Antibody variants against a Leptospira leucine-rich repeat protein

The target is a leucine-rich repeat protein from Leptospira, or a domain of it: MKFRLTKWIRLQKITICLFILTCFICELQAEEVEQGTYTDLTKALQNPSKVRVLNLSGQELATLPKEIGQLQNLQELYLNGNQLKTLPSEIEFLKKLKILRLYQNEFSSAEKERIRKALPNCEVDFGDK

The starting design is an antibody Fv: VH: QVQLQESGPGLVKPSETLSLTCTVSGFLDEHVLYHWVRQAPGKGLEWLGVISYAGDTKYNTPFTSRLTISVDTSKNQFSLKLSSVTAADTAVYYCARRYLSQEMHWGQGTLVTVSS VL: EIVLTQSPDFQSVTPKEKVTITCRASQSVYNFLHWYQQKPDQSPKLLIKHATTLVSGIPSRFSGSGSGTDFTLTINSLEAEDAATYYCQQKNSYPRTFGQGTKLEIK

A model of the two together, with the target as the first chain:
């Protein structure tokens, strides 16, 4: 008897692989359809010029990687609820940044002043009250 | 894939110091936090504290006087010392961390029994 | 300190049924609420991050909802392998805290 179940299982595996690839492509397209909104720095760095909004809130960051400065078109950066004491000097390369949210972190007054000076045209919110 | 492994004595006498080390495969990541969590037998999870690569720590309030977490970046290790232990400190101790948007990685856990 | 209260503490369930576990925070944790599964003698496994985001590799029968103070973990069609204890955790503030756990058993 010819074993058709093995061919059917192969077709299912190929179909599953194509579905997974299609889902991955759709996920990437959805991020671009949202006009460059990302929640994953690694994915954002794959297409840095397309990144407009990056939300890394609540990701247990002790420091922000210097590669953040590659996101030359970034307009909004959310870093709420991390454990940041500093930002890398490369933050100054974010010339288009309009909004920087830093609520619930651990910045000193000196570092808050440094960040505001590095980003004079950006609305920087540390959540002080 | 990052792996974490707890090591240290499985038996500690009351009033002594419990000491554990977590060894991280590869390198300690300078951007993420490294946690200690414990679980007493038949009980829920209890967060103990956290340390960064730079050595910055935070401790759960009941442990601030007894708990020290440290890091040895040259050995890719971070460690826990809990002083003045009692039978209430008997638990499985886990180390854990995550990298950016990746899944939280936990060690296998190690049982430490506090008994005479 | 933010207290997380889970409900129920224990539930005996039939396979294929829908299971709902709740977690209530004593003050807002926004979406910094995560769900873990722990099987006997195993480390906790992250299922849902940031209240609603399913972790890669976790079956789609798991879902999370809620924000602020009221959160729900749902298992839409329980499998036998889902027998475990489930914990919520908040990462809004220090100290990090866990709910007391919800144990699911198969009838």
């Amino acid at each position: 008897m010819k074993f058709r179940l093995t061919k059917w299982i192969r077709l299912q595996k190929i179909t599953i692989c194509l579905f997974i690839l299609t889902c991955f492509i759709c996920e990437l397209q959805a991020e671009e359809v949202e006009q460059g909104t990302y929640t994953d720095l690694t994915k954002a760095l794959q297409n840095p010029s397309k990144v407009r909004v990056l939300n890394l809130s609540g990701q247990e960051l002790a420091t922000l990687p210097k590669e953040i400065g590659q996101l030359q078109n970034l307009q909004e950066l959310y870093l709420n609820g991390n454990q940041l004491k500093t930002l890398p000097s490369e933050i100054e390369f974010l010339k288009k940044l309009k909004i920087l949210r830093l609520y619930q972190n651990e910045f000193s007054s000196a570092e808050k002043e440094r960040i505001r000076k590095a980003l004079p045209n950006c609305e920087v919110d540390f959540g002080d009250k | 894939q990052v792996q974490l492994q707890e090591s240290g004595p499985g038996l500690v006498k009351p009033s002594e110091t419990l000491s554990l080390t977590c060894t991280v495969s590869g390198f300690l990541d300078e951007h993420v936090l490294y946690h200690w969590v414990r679980q007493a037998p038949g009980k829920g999870l209890e967060w103990l504290g956290v340390i960064s690569y730079a050595g910055d720590t935070k401790y759960n309030t009941p442990f601030t006087s007894r708990l020290t977490i440290s890091v040895d970046t040259s050995k890719n290790q971070f460690s826990l010392k809990l002083s003045s232990v009692t039978a209430a400190d008997t638990a499985v101790y886990y180390c854990a961390r995550r990298y950016l948007s990746q899944e939280m990685h936990w060690g296998q856990g190690t049982l430490v029994t506090v008994s005479s | 300190e933010i207290v997380l209260t889970q409900s129920p503490d224990f539930q005996s369930v039939t396979p294929k049924e829908k299971v709902t576990i709740t977690c209530r925070a004593s003050q807002s944790v926004y979406n910094f609420l995560h769900w873990y599964q722990q099987k006997p003698d195993q480390s906790p496994k992250l299922l849902i991050k940031h209240a609603t985001t399913l972790v890669s590799g976790i079956p789609s029968r798991f879902s999370g909802s809620g924000s602020g103070t009221d959160f729900t973990l749902t298992i839409n069609s329980l499998e036998a392998e889902d027998a475990a204890t489930y914990y919520c955790q908040q990462k809004n503030s220090y100290p990090r805290t866990f709910g007391q756990g919800t144990k699911l058993e198969i009838k």

The site is mostly loop. Its center is target Ser57 to Pro65, where the acidic Glu60 lies among small, polar and aliphatic residues. Target Thr39 to Thr42, Asn80 to Lys85, Gln104 and Glu106 form the surroundings. Antibody residues are marked heavy-chain or light-chain and are numbered sequentially along each chain. All structures and outcomes here come from computation, and none has been measured.

1. Heavy-chain L33N and H35K, both in CDR-H1, together score below the starting design. An amide replaces a hydrophobic side chain, and a flexible cation replaces an imidazole ring. Neither the start nor the variant can be placed reliably on the target, so contacts cannot explain the difference.

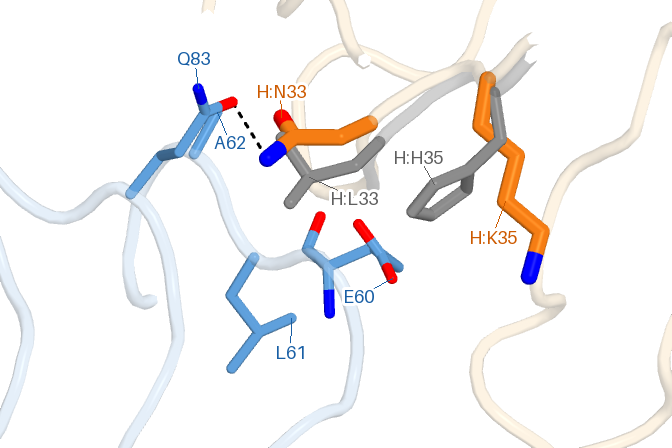
Heavy-chain L33N and H35K are overlaid near target Glu60, Leu61, Ala62 and Gln83, with old side chains in gray, new ones in orange and target residues in blue. Only one of the repeated predictions is pictured each time, with dashes for its possible hydrogen bonds; the text goes by what most predictions agree on, which may be fewer bonds.

2. With heavy-chain V32I and L33R, predicted affinity decreases relative to the start. CDR-H1 gains bulk and a positive charge, but the binding geometry remains uncertain and the mutations cannot be judged separately.

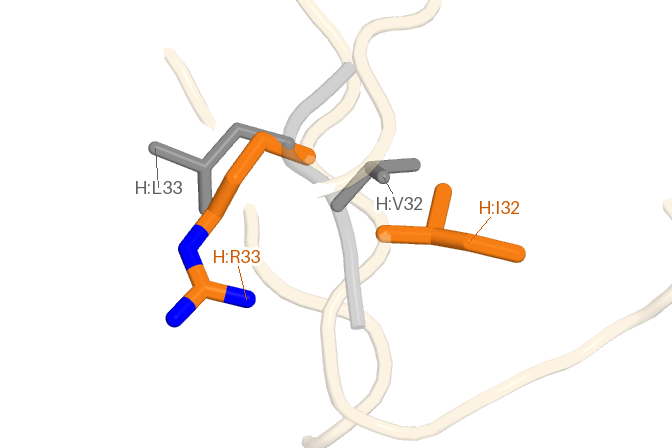
Heavy-chain V32I and L33R are shown in overlay.

3. Heavy-chain E30S is computed to be unfavorable. It exchanges a CDR-H1 carboxylate for a small hydroxyl group. No dependable model of the complex shows why this matters, and the start remains the best design so far.

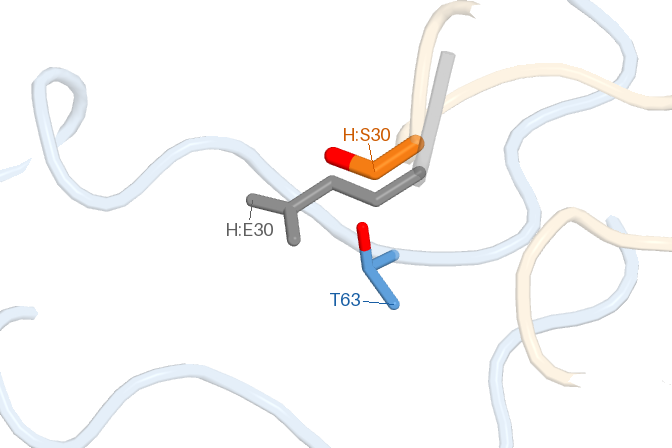
Heavy-chain E30S is shown beside target Thr63.

4. When heavy-chain H31M in CDR-H1 is paired with R98S in CDR-H3, the modelled interaction gets weaker. The variant gives up an imidazole and a long cationic side chain, both capable of hydrogen bonding. Its position on the target is again unresolved, leaving the cause open.

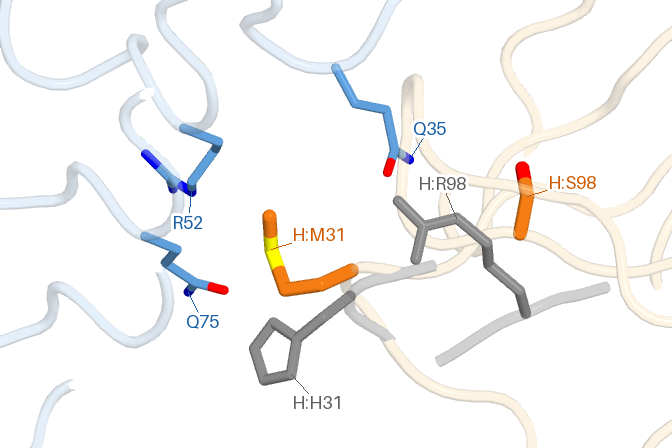
Heavy-chain H31M and R98S are overlaid near target Gln35, Arg52 and Gln75.

5. Heavy-chain R98F increases predicted affinity. The antibody now adopts a defined position, with the new CDR-H3 ring lying against target Glu60. A rigid, nonpolar ring can cover the methylene groups of a glutamate and may also help shape the loop. Serine removed the same charge in variant 4, which suggests that the ring itself matters, although the second mutation there clouds the comparison. R98F is carried forward.

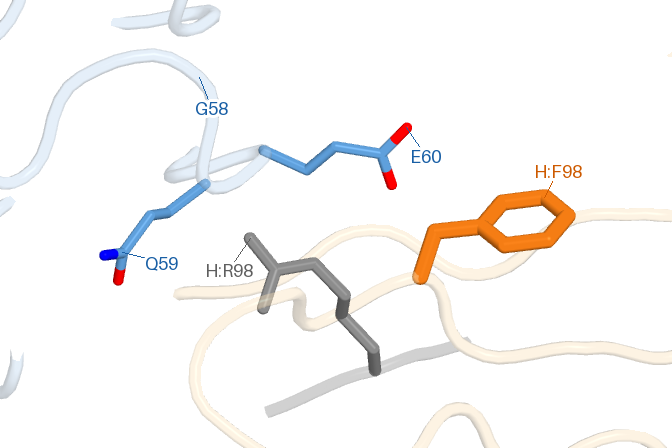
Heavy-chain R98F is shown with target Gly58, Gln59 and Glu60.

6. At the next position, heavy-chain Y99R scores below the best design so far. The tyrosine grazes target Gln59 and Leu61, whereas the arginine finds no lasting partner. Heavy-chain Leu33 gains a main-chain hydrogen bond with target Glu60, but light-chain His50 loses its bond to the backbone of target Gly58. The cost may come from this shift across the interface, and the tyrosine stays.

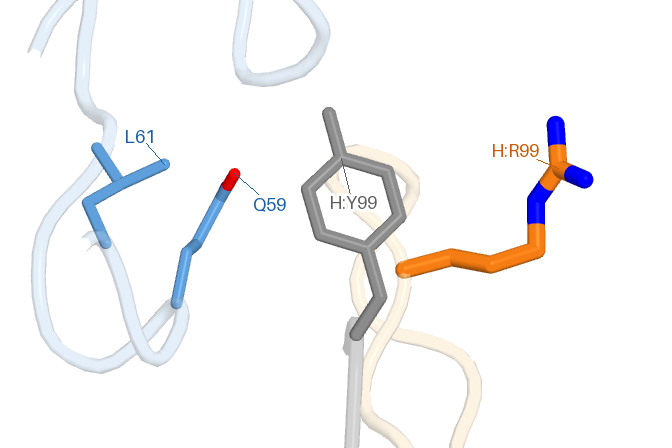
Heavy-chain Y99R is shown with target Gln59 and Leu61.

7. Light-chain Y30N in CDR-L1 and K91I in CDR-L3 are jointly computed to be favorable. Light-chain residue 30 only brushes target Gln104 in either form. Light-chain Lys91 makes a salt bridge with target Glu60, while the isoleucine rests against target Gly58, and the neighboring light-chain Asn92 gains a backbone hydrogen bond to target Gln104. Glycine leaves its main chain exposed, so a branched hydrocarbon can approach closely, and this fit may outweigh the lost ion pair. Neither mutation is tested alone, and both are kept.

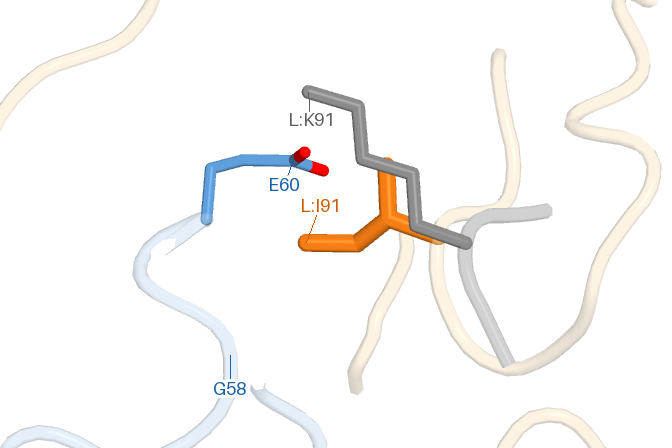
Light-chain K91I is shown with target Gly58 and Glu60.

8. Heavy-chain V32F with L33H makes the modelled interaction far weaker. In the best design so far, heavy-chain Val32 lies at the fringe of target Glu60 and Ala62, while heavy-chain Leu33 fits against both and against target Gln83. The variant has no well-defined binding mode. Aromatic rings may be too bulky or rigid for a place occupied by aliphatic side chains.

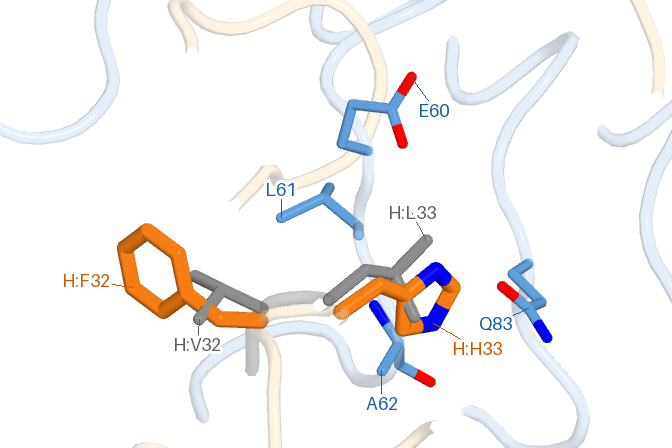
Heavy-chain V32F and L33H are overlaid near target Glu60, Leu61, Ala62 and Gln83.

9. For heavy-chain H31S and L33H, predicted affinity decreases sharply. Heavy-chain His31 pairs its backbone with that of target Ala62, hydrogen-bonds to the backbone and side chain of target Thr63, and leans on target Pro65. After the mutations, the antibody can no longer be placed with confidence. Serine is probably too short to combine these roles, but heavy-chain Leu33 is lost as well and could account for the decline.

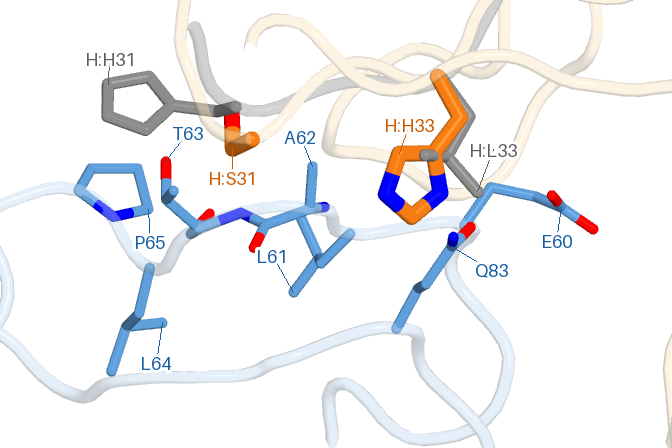
Heavy-chain H31S and L33H are overlaid near target Glu60 to Pro65 and Gln83.

10. The variant with heavy-chain S101A and light-chain I91P scores below the best design so far. Heavy-chain Ser101 skims target Asp40 and Gln59, and alanine keeps only the touch on Asp40. The light-chain proline gives up the packing on target Gly58 for a marginal contact with Glu60. Poorer packing is a plausible cause, though the missing hydroxyl or proline's constrained backbone may contribute.

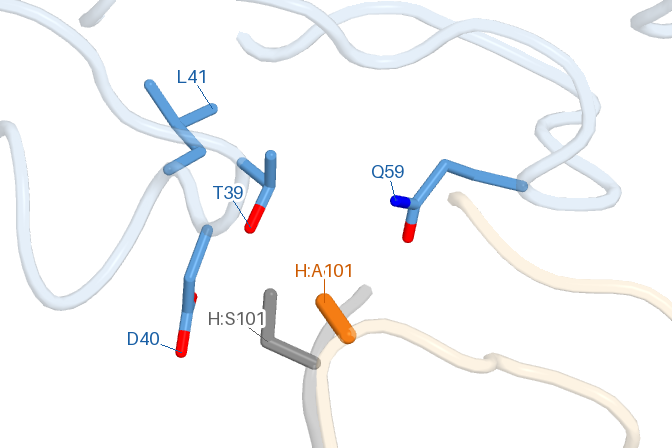
Heavy-chain S101A is shown with target Thr39, Asp40, Leu41 and Gln59.

11. Light-chain F32L, in CDR-L1, decreases predicted affinity. The phenylalanine spreads over target Ser57, Gly58, Asn80 and Gly81, but leucine reaches only Gly58. The bond from light-chain Asn92 to target Gln104 also disappears. Both side chains are hydrophobic, so the likely difference is shape: a broad, flat ring suits this glycine-rich surface.

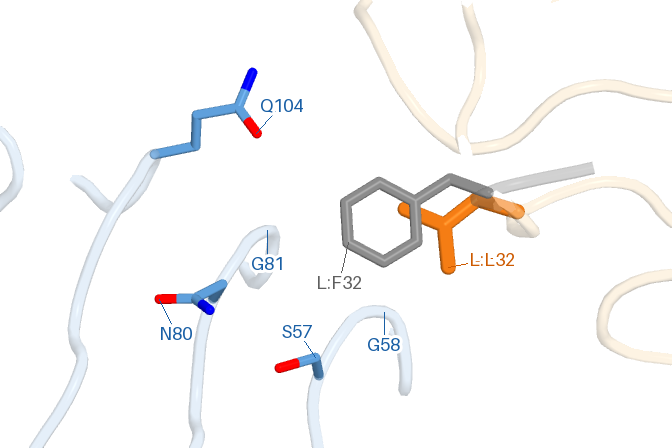
Light-chain F32L is shown with target Ser57, Gly58, Asn80, Gly81 and Gln104.

12. Heavy-chain H31Q and L33S are computed to be strongly unfavorable. The original pair spans target Glu60, Ala62, Thr63, Pro65 and Gln83, while the variant has no reliable placement. Glutamine can hydrogen-bond but lacks a ring to set against proline, and serine offers little nonpolar surface. Either loss could loosen CDR-H1.

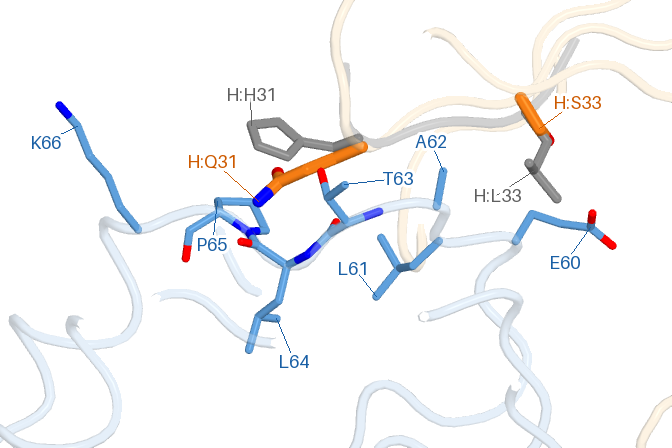
Heavy-chain H31Q and L33S are overlaid near target Glu60 to Lys66.

13. Heavy-chain L100V leaves predicted affinity about the same. The leucine rests on target Leu61, whereas the shorter valine only grazes target Gly58 and Gln59. Its neighbors appear to compensate: heavy-chain Tyr99 settles against target Gln59 and Leu61, and heavy-chain Ser101 hydrogen-bonds to that glutamine. The leucine is retained.

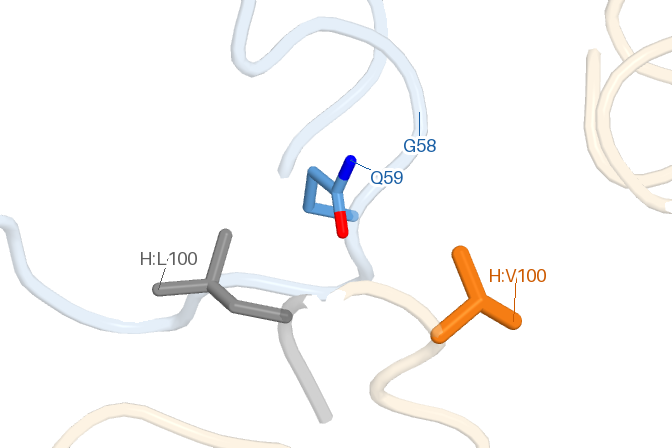
Heavy-chain L100V is overlaid near target Gly58 and Gln59.

14. With heavy-chain Y99D and E103R, the modelled interaction gets stronger. Neither position holds a steady contact with the target before or after. Between them in CDR-H3, however, heavy-chain Ser101 gains a hydrogen bond to target Thr42, and heavy-chain Gln102 gains one to target Gln59. The effect seems indirect, perhaps because the new charges favor a loop shape that presents these polar groups. The mutations are carried forward as a pair, their separate effects unknown.

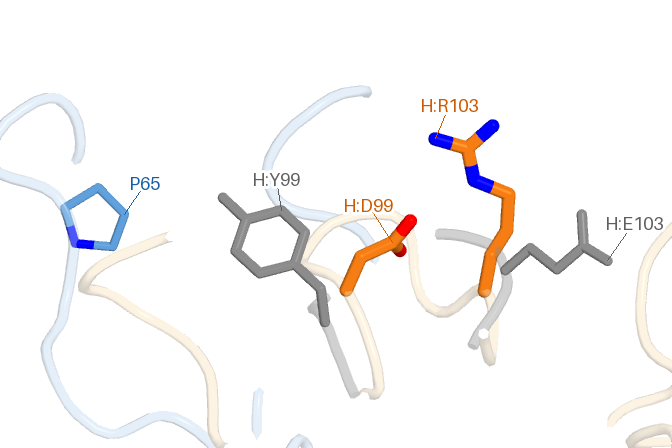
Heavy-chain Y99D and E103R are shown with target Pro65.

15. Heavy-chain L33V, combined with D56Y in CDR-H2, scores far below the best design so far. Valine keeps the leucine's contact with target Glu60 but no longer reaches Ala62 or Gln83. Tyrosine lies against target Lys85 but cannot replace the aspartate's salt bridge to it. The hydrogen bonds from heavy-chain Gln102 to target Gln59 and from light-chain Asn92 to target Gln104 also vanish, suggesting that one or both mutations disturb the wider interface.

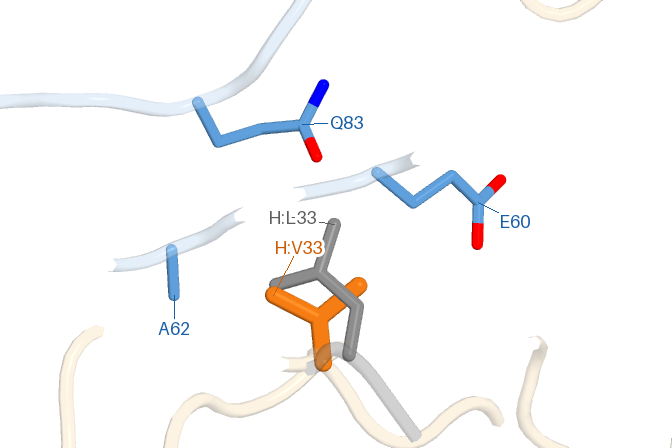
Heavy-chain L33V is shown with target Glu60, Ala62 and Gln83.

The best design overall is variant 14, which carries heavy-chain R98F, Y99D and E103R with light-chain Y30N and K91I. It scores far above the start, and its interface is predicted with moderate confidence.

Its sequence is: VH: QVQLQESGPGLVKPSETLSLTCTVSGFLDEHVLYHWVRQAPGKGLEWLGVISYAGDTKYNTPFTSRLTISVDTSKNQFSLKLSSVTAADTAVYYCARFDLSQRMHWGQGTLVTVSS VL: EIVLTQSPDFQSVTPKEKVTITCRASQSVNNFLHWYQQKPDQSPKLLIKHATTLVSGIPSRFSGSGSGTDFTLTINSLEAEDAATYYCQQINSYPRTFGQGTKLEIK

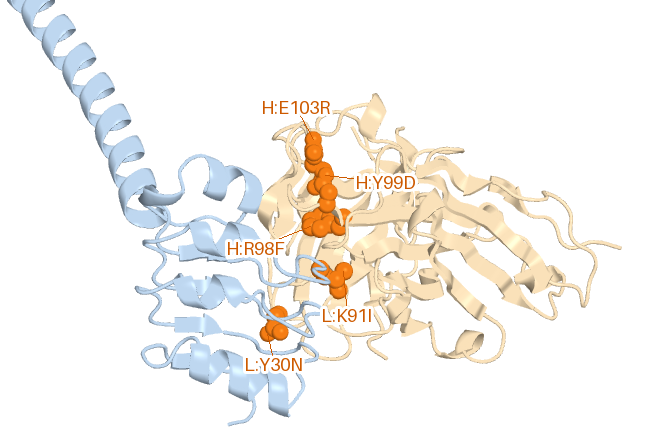
The final complex is shown with the target in pale blue, the antibody in pale orange and the side chains that differ from the start as orange spheres.

The predictions favor a binder that follows the target's central loop closely. In CDR-H1, this means heavy-chain His31 along target Ala62, Thr63 and Pro65, heavy-chain Glu30 with its backbone bonded to target Thr63, and an aliphatic side chain of leucine's reach at heavy-chain position 33. Every variant that replaces this leucine fares worse, although each carries a second mutation. Around target Gly58, the models prefer a flat aromatic ring at light-chain position 32 and, less certainly, a branched hydrocarbon at light-chain 91. Phenylalanine is favored over arginine at heavy-chain 98, though it is not among the final design's main contacts.

Polar partners complete the modelled interface. Target Glu60 is met by heavy-chain His35 and light-chain Arg96, while target Lys85 and Glu106 pair with heavy-chain Asp56 and Lys58, respectively. Heavy-chain Ser101 and Gln102 and light-chain His50 and Asn92 supply hydrogen bonds, with the heavy-chain Asp99 and Arg103 pair apparently supporting those of CDR-H3. The predictions argue against remodelling heavy-chain positions 30 to 33, placing arginine at heavy-chain 99 or removing the ring at light-chain 32. On the evidence of paired mutations, they also discourage proline at light-chain 91 and loss of the acid at heavy-chain 56.